Student: How can a binder grip a site made of loops, where greasy side chains lie among acidic and small polar ones?

Tutor: It has to cover the greasy parts while leaving the polar groups a partner or access to water. Here the target is a DUF2513 domain-containing protein from an unclassified Megasphaera, and the binder is a 94-residue minibinder. All structures and outcomes come from computation, not from experiment.

Student: These are the sequences.

Target: MRINMDLLRNILLDVADCPAPIVGNSHCFTYPQTSQAEINYHIYLLVNQGYLSGIDASSKTDPYYYLNIGLTLTGQSFLDSVSDDTVWKKTKSYMKEHAIELSFKAISFVATHISTT

Starting binder: SKRIKRKLKILERIKPVLQDLVDKHPSEKGEQILQLLQNFIQFVQQNGYLDEEIARHILIAILKFVRKHEKEYGLKEPGTTAEVEKLAAEFKKQ

Structure prediction before any mutation:
Amino acid sequence: MRINMDLLRNILLDVADCPAPIVGNSHCFTYPQTSQAEINYHIYLLVNQGYLSGIDASSKTDPYYYLNIGLTLTGQSFLDSVSDDTVWKKTKSYMKEHAIELSFKAISFVATHISTT
Amino acid sequence: SKRIKRKLKILERIKPVLQDLVDKHPSEKGEQILQLLQNFIQFVQQNGYLDEEIARHILIAILKFVRKHEKEYGLKEPGTTAEVEKLAAEFKKQ
């Protein structure tokens, strides 16, 4: 499964926009034309990175499932660097144009560079 | 309904087993899972609604926790995992 940069950002934005500190479980997230398996994998990537918190309830039947999903301080800091739509579009274009390898560190570095110039 | 009350009663039987484990071997993860179960039971009691998918995943989280705890502490509480597994199976049958 290929990593979708927009899906990562959209999940973080939705968690950050929730008025409660705990937003729900993995199945509370739905996006157009996006399978639950893809969404759950991207939530896993964010939890594994430490950008989301959650209680692991993954099983053979339902892989990559979390309860009590919330935003961490490091997740908030990352989201702050990429939350502006103009910055985000430029970040994606810059990384594609320069063939920059996808990573959370690279995304944050490029987005911060764009925001300061 | 009667089915919700039977399922709730099973969760209420799991709670003291988990509580005893967390009391004897405190940990942040154990306290989080115990609080999650307590909050879910309270929500069902107050609203008369039990989301079975959420309940199933809470039971998975509890089972993963008690199995890991048994492995970490050896045989200090050798029946805890079996008791939780039995109650989880009873929950599914309701």

Where do they meet?

Tutor: On the binder's second helix, L36 rests against target I55 and L67. From its third, E53, H57, I60 and K64 reach target H27 and the stretch from D56 to L67.

Student: What does the swap E53F do to the binder?

Tutor: Predicted affinity is higher. E53 hydrogen-bonds to target H27 but sits near the like charge of D62. F53 lies against H27, D62 and Y65, so relieving repulsion and adding ring contact probably outweigh the lost bond. This variant becomes the current lead.

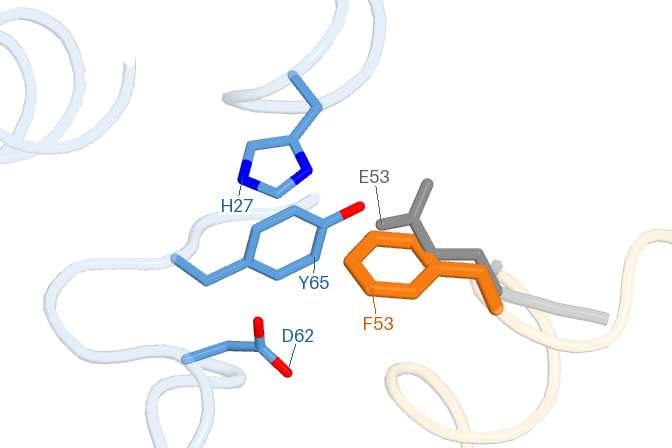
E53F beside target H27, D62 and Y65, with the old side chain gray, the new one orange and target residues blue. The close-ups each come from a single predicted structure, whose polar contacts are dashed; the text goes by what most predictions agree on, which may be fewer bonds.

Student: What about F43N?

Tutor: The predicted effect is neutral. Neither side chain at this second-helix position makes lasting contact with the target, and the lead keeps F43.

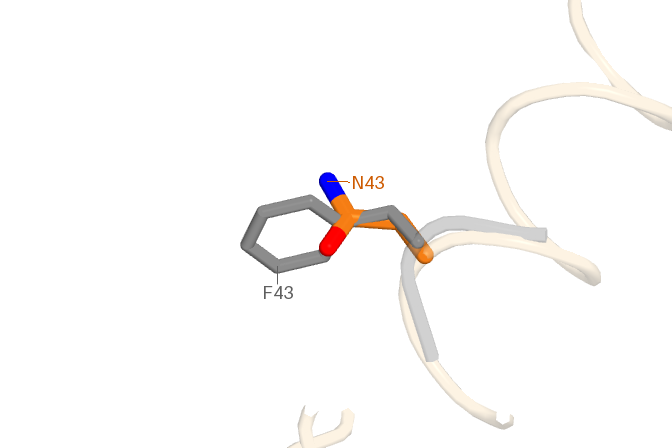
F43N, with no target residue near enough to draw.

Student: And I33R?

Tutor: The modelled interaction gets much weaker. Binder I33 leans on target I55, and with arginine no reliable complex emerges. A long, charged side chain is probably a poor partner for that hydrocarbon.

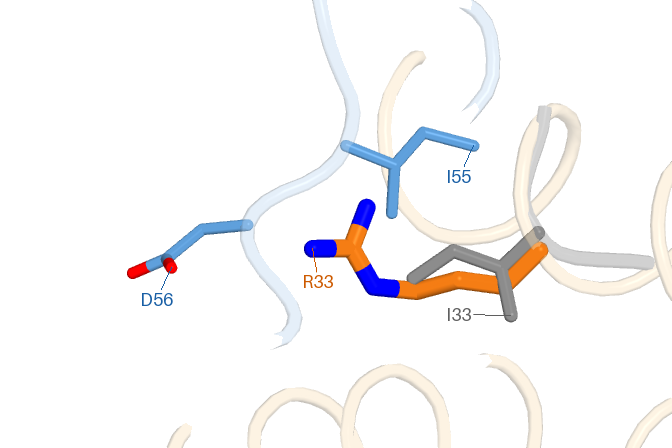
I33R overlaid on the earlier pose, near target I55 and D56.

Student: How does D20N+Q32E+I62T fare?

Tutor: Predicted affinity is lower. Binder positions 20 and 62 stay off the target, while E32 presses on I55, which Q32 only grazes, and L36 adds target N68. Charge beside a greasy residue may be costly, but no single swap can be blamed.

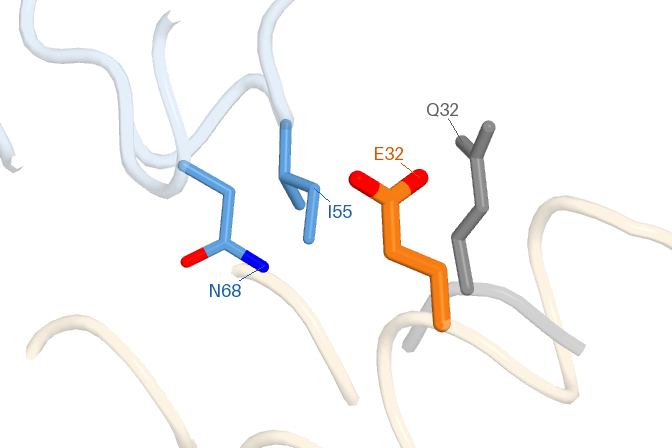
Q32E beside target I55 and N68.

Student: What happens with L36K+H57Q+I58V?

Tutor: The predicted effect is strongly negative, and the binder's placement becomes uncertain. In the lead, L36 covers target I55 and L67, H57 touches A57, D62, Y65 and L67, and I58 brushes L67. Putting a charge on that hydrophobic patch is one plausible cause among three.

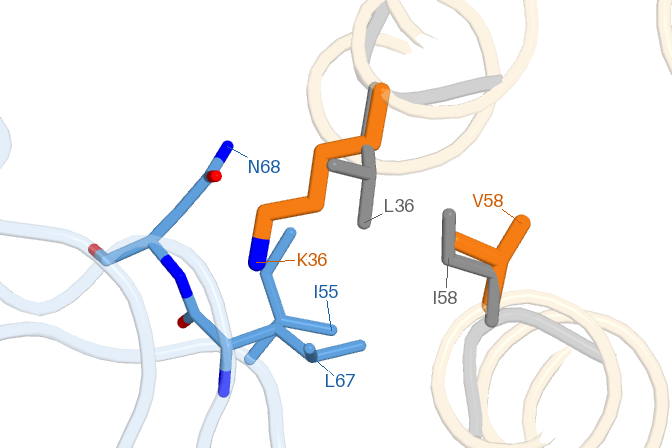
L36K and I58V overlaid on the earlier pose, near target I55, L67 and N68.

Student: And F53H+I54F+A61K?

Tutor: Predicted affinity is far lower, and the binder docks differently. H53 leaves target H27, D62 and Y65 to hydrogen-bond with E101. F54 settles against Y94, I100, F109 and V110, and K61 skims Y94 and H98. These new contacts apparently fail to replace the original ones.

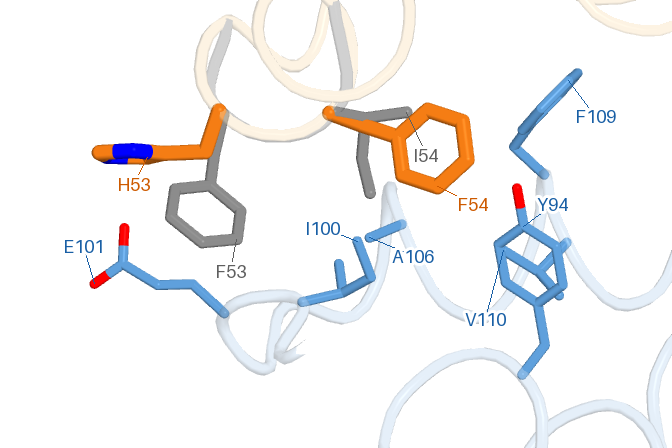
I54F and F53H, with the old binder overlaid on the new pose, near target Y94, I100, E101, A106, F109 and V110.

Student: What comes of Q19K+L36Y+H57K?

Tutor: The modelled interaction is about unchanged, so the lead stands. Y36 keeps target I55 and L67, adds N68 and hydrogen-bonds to N25. K57 forms a salt bridge with target D62 and bonds to the backbone of A57, while K19 stays clear. F53 loses its D62 contact, but the contacts don't explain why the gains bring no benefit.

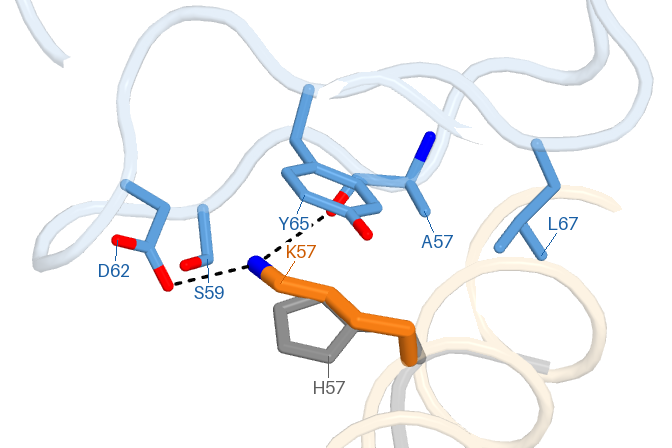
H57K among target A57, S59, D62, Y65 and L67.

Student: How about A61V?

Tutor: Predicted affinity is lower. V61 presses on target I55 and A57, which alanine only brushes, but binder I60 loses A57 and K64 loses its salt bridge to target D56. The extra bulk seems to push the third helix away from the loop.

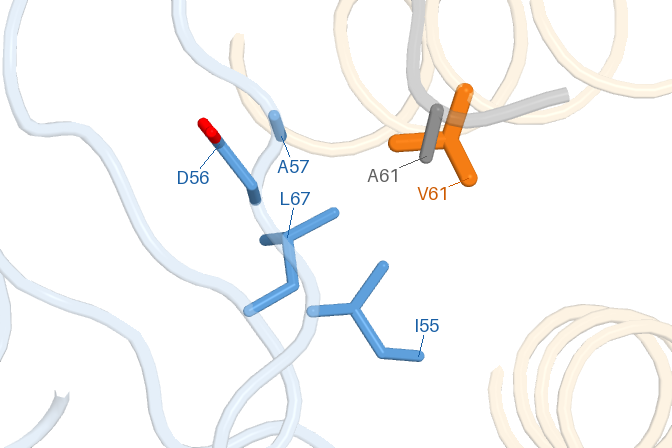
A61V beside target I55, D56, A57 and L67.

Student: And I60V?

Tutor: The predicted effect is negligible. Valine still meets target A57 and also touches S59, so a smaller hydrophobic side chain appears sufficient. The lead retains I60.

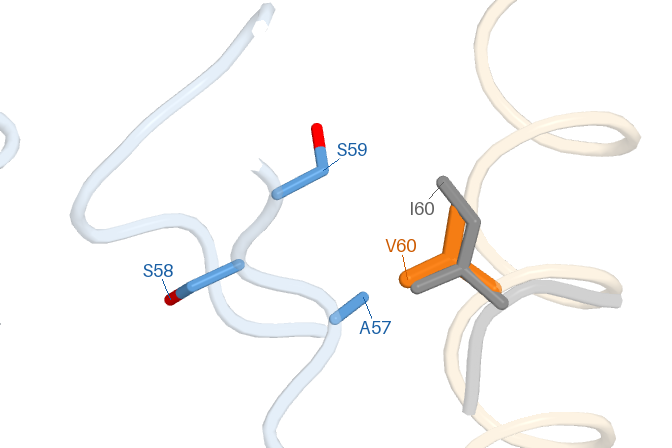
I60V beside target A57, S58 and S59.

Student: What does I33F+A61M+K64L do?

Tutor: The modelled interaction gets far weaker, with no dependable docking. Two swaps add bulk near target I55, and leucine cannot reproduce K64's salt bridge to D56 or its hydrogen bond to the S58 backbone. Crowding, lost pairing or both could be responsible.

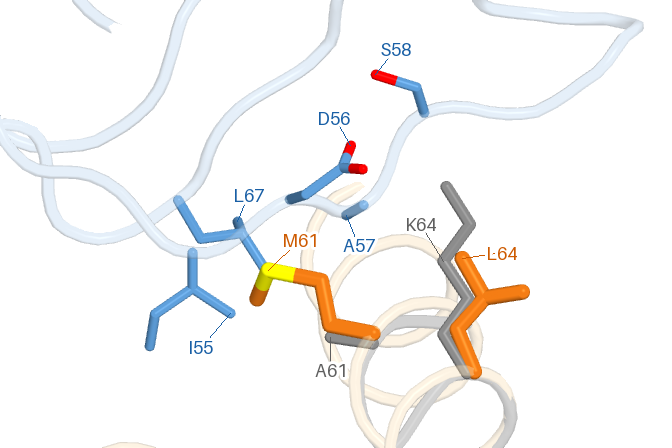
K64L and A61M overlaid on the earlier pose, near target I55, D56, A57, S58 and L67.

Student: What about I60N?

Tutor: Predicted affinity is much lower, and the model finds no convincing arrangement. Since isoleucine and valine both serve against target A57, this position probably needs a nonpolar surface. Asparagine also tends to suit helices less well.

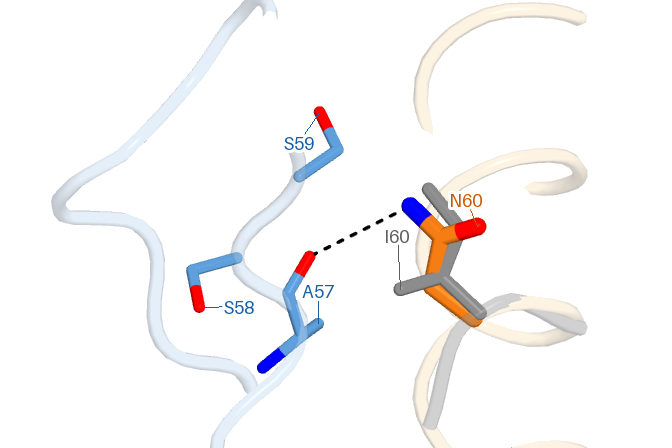
I60N near target A57, S58 and S59.

Student: And F53Y+I58L+I60R?

Tutor: The predicted effect is strongly negative, leaving the pose in doubt. The variant adds a hydroxyl to the ring facing target H27, D62 and Y65, reshapes a side chain near L67, and replaces A57's nonpolar partner with a charged one. I60N makes R60 a suspect, though it isn't isolated.

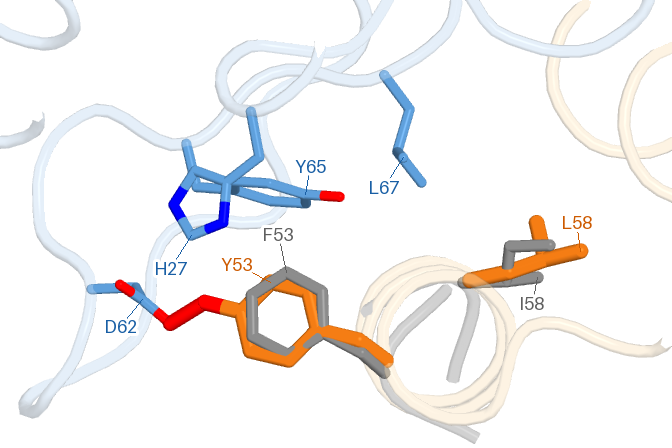
F53Y and I58L near target H27, D62, Y65 and L67.

Student: How does L36H+F53L+K64V turn out?

Tutor: The modelled interaction gets much weaker, and no trustworthy complex forms. It puts a more polar group by target I55 and L67, removes the ring against Y65, and gives up the charge paired with D56. Their shares can't be separated.

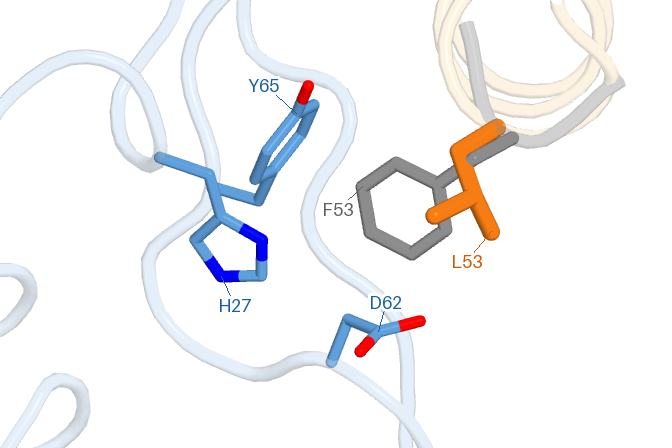
F53L overlaid on the earlier pose, near target H27, D62 and Y65.

Student: What about H57D?

Tutor: Predicted affinity is far lower, with no well-defined pose. Binder H57 hydrogen-bonds to target D62 and lies against A57, Y65 and L67. Aspartate would probably repel D62 and cover less of those neighbors.

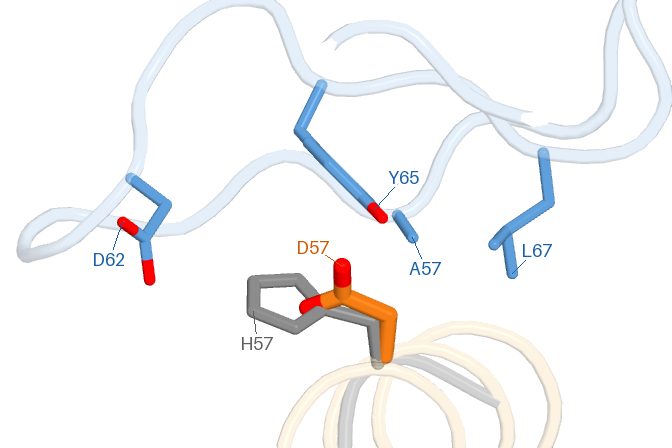
H57D overlaid on the earlier pose, near target A57, D62, Y65 and L67.

Student: And L36W+F53I+I60V?

Tutor: The predicted effect is strongly negative, and the docking is unreliable. I60V is tolerated alone, so suspicion falls on tryptophan crowding target I55 and L67, or on losing the ring against Y65.

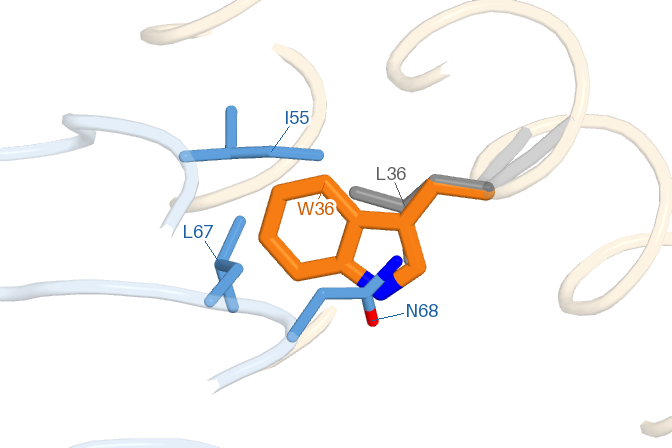
L36W overlaid on the earlier pose, near target I55, L67 and N68.

Student: What does E31Q+L36F+H57K give?

Tutor: The modelled interaction gets stronger, making this the current lead. F36 extends leucine's reach from target I55 and L67 to V23 and N68. K57 keeps histidine's neighbors, forms a salt bridge with D62, and hydrogen-bonds to S59 and the A57 backbone. Binder I54 gains target V23, H27 and L67, while F53 lets go of H27 and D62. Position 31 has no lasting contact either way. Broader packing and charge pairing may both contribute.

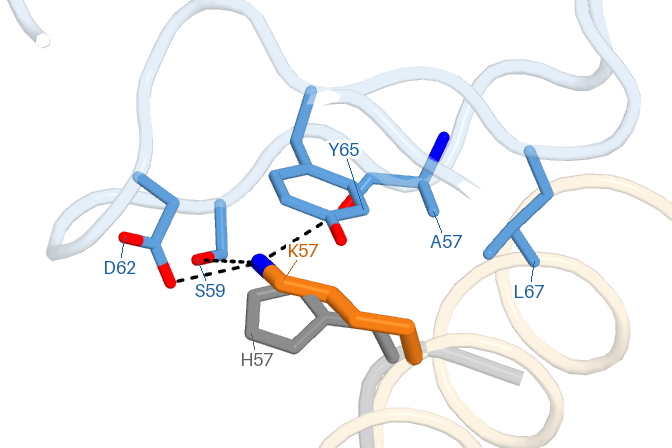
H57K among target A57, S59, D62, Y65 and L67.

Student: And K57H?

Tutor: Predicted affinity is lower. Histidine keeps the packing and a hydrogen bond to target D62, but loses the salt bridge and the bonds to S59 and the A57 backbone. A new contact between binder I60 and S59 doesn't compensate. This isolates lysine's benefit in the current lead, which keeps K57.

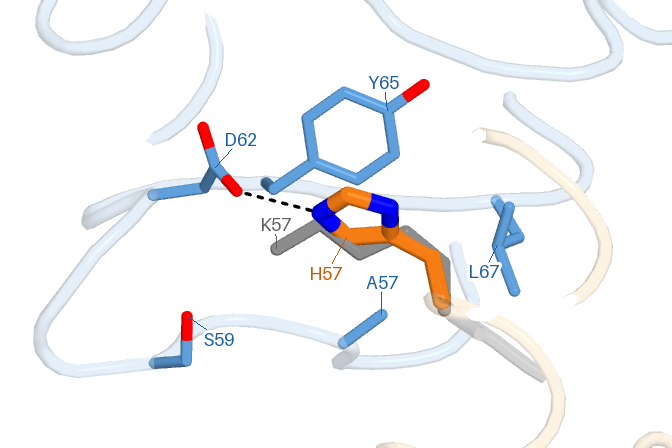
K57H among target A57, S59, D62, Y65 and L67.

Student: Which design comes out best overall?

Tutor: The one carrying E31Q+L36F+E53F+H57K. Its predicted affinity is far higher than the starting binder's, and its interface is modelled with confidence.

Final binder: SKRIKRKLKILERIKPVLQDLVDKHPSEKGQQILQFLQNFIQFVQQNGYLDEFIARKILIAILKFVRKHEKEYGLKEPGTTAEVEKLAAEFKKQ

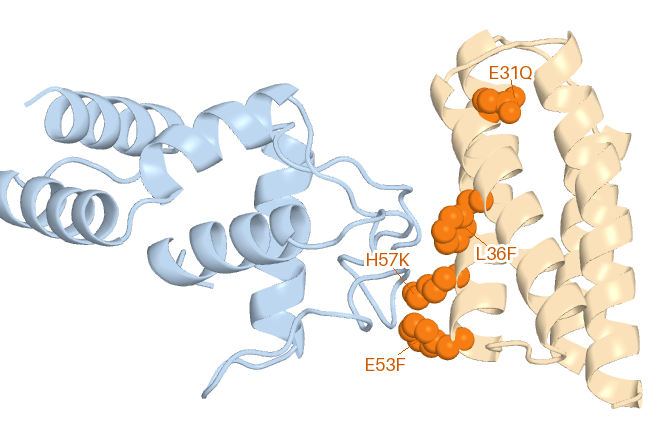
The final complex, with the target pale blue, the binder pale orange and side chains that differ from the start as orange spheres.

Student: So what does this target want from a binder?

Tutor: The predictions favor hydrophobic cover for target V23, I55 and L67, supplied by binder I33, F36 and I54, though F36's contribution is never isolated. They favor phenylalanine over glutamate at binder position 53, against target Y65. Facing target A57, they favor isoleucine or valine at 60 and a small alanine at 61. Lysines pair with the acids: K57 with target D62, and K64 with D56, although K64 is only ever replaced alongside other swaps.

They disfavor acids near target D62, arginine at binder position 33, asparagine at 60 and extra bulk at 61. Added contacts seem to help only when the neighboring packing and salt bridges can accommodate them.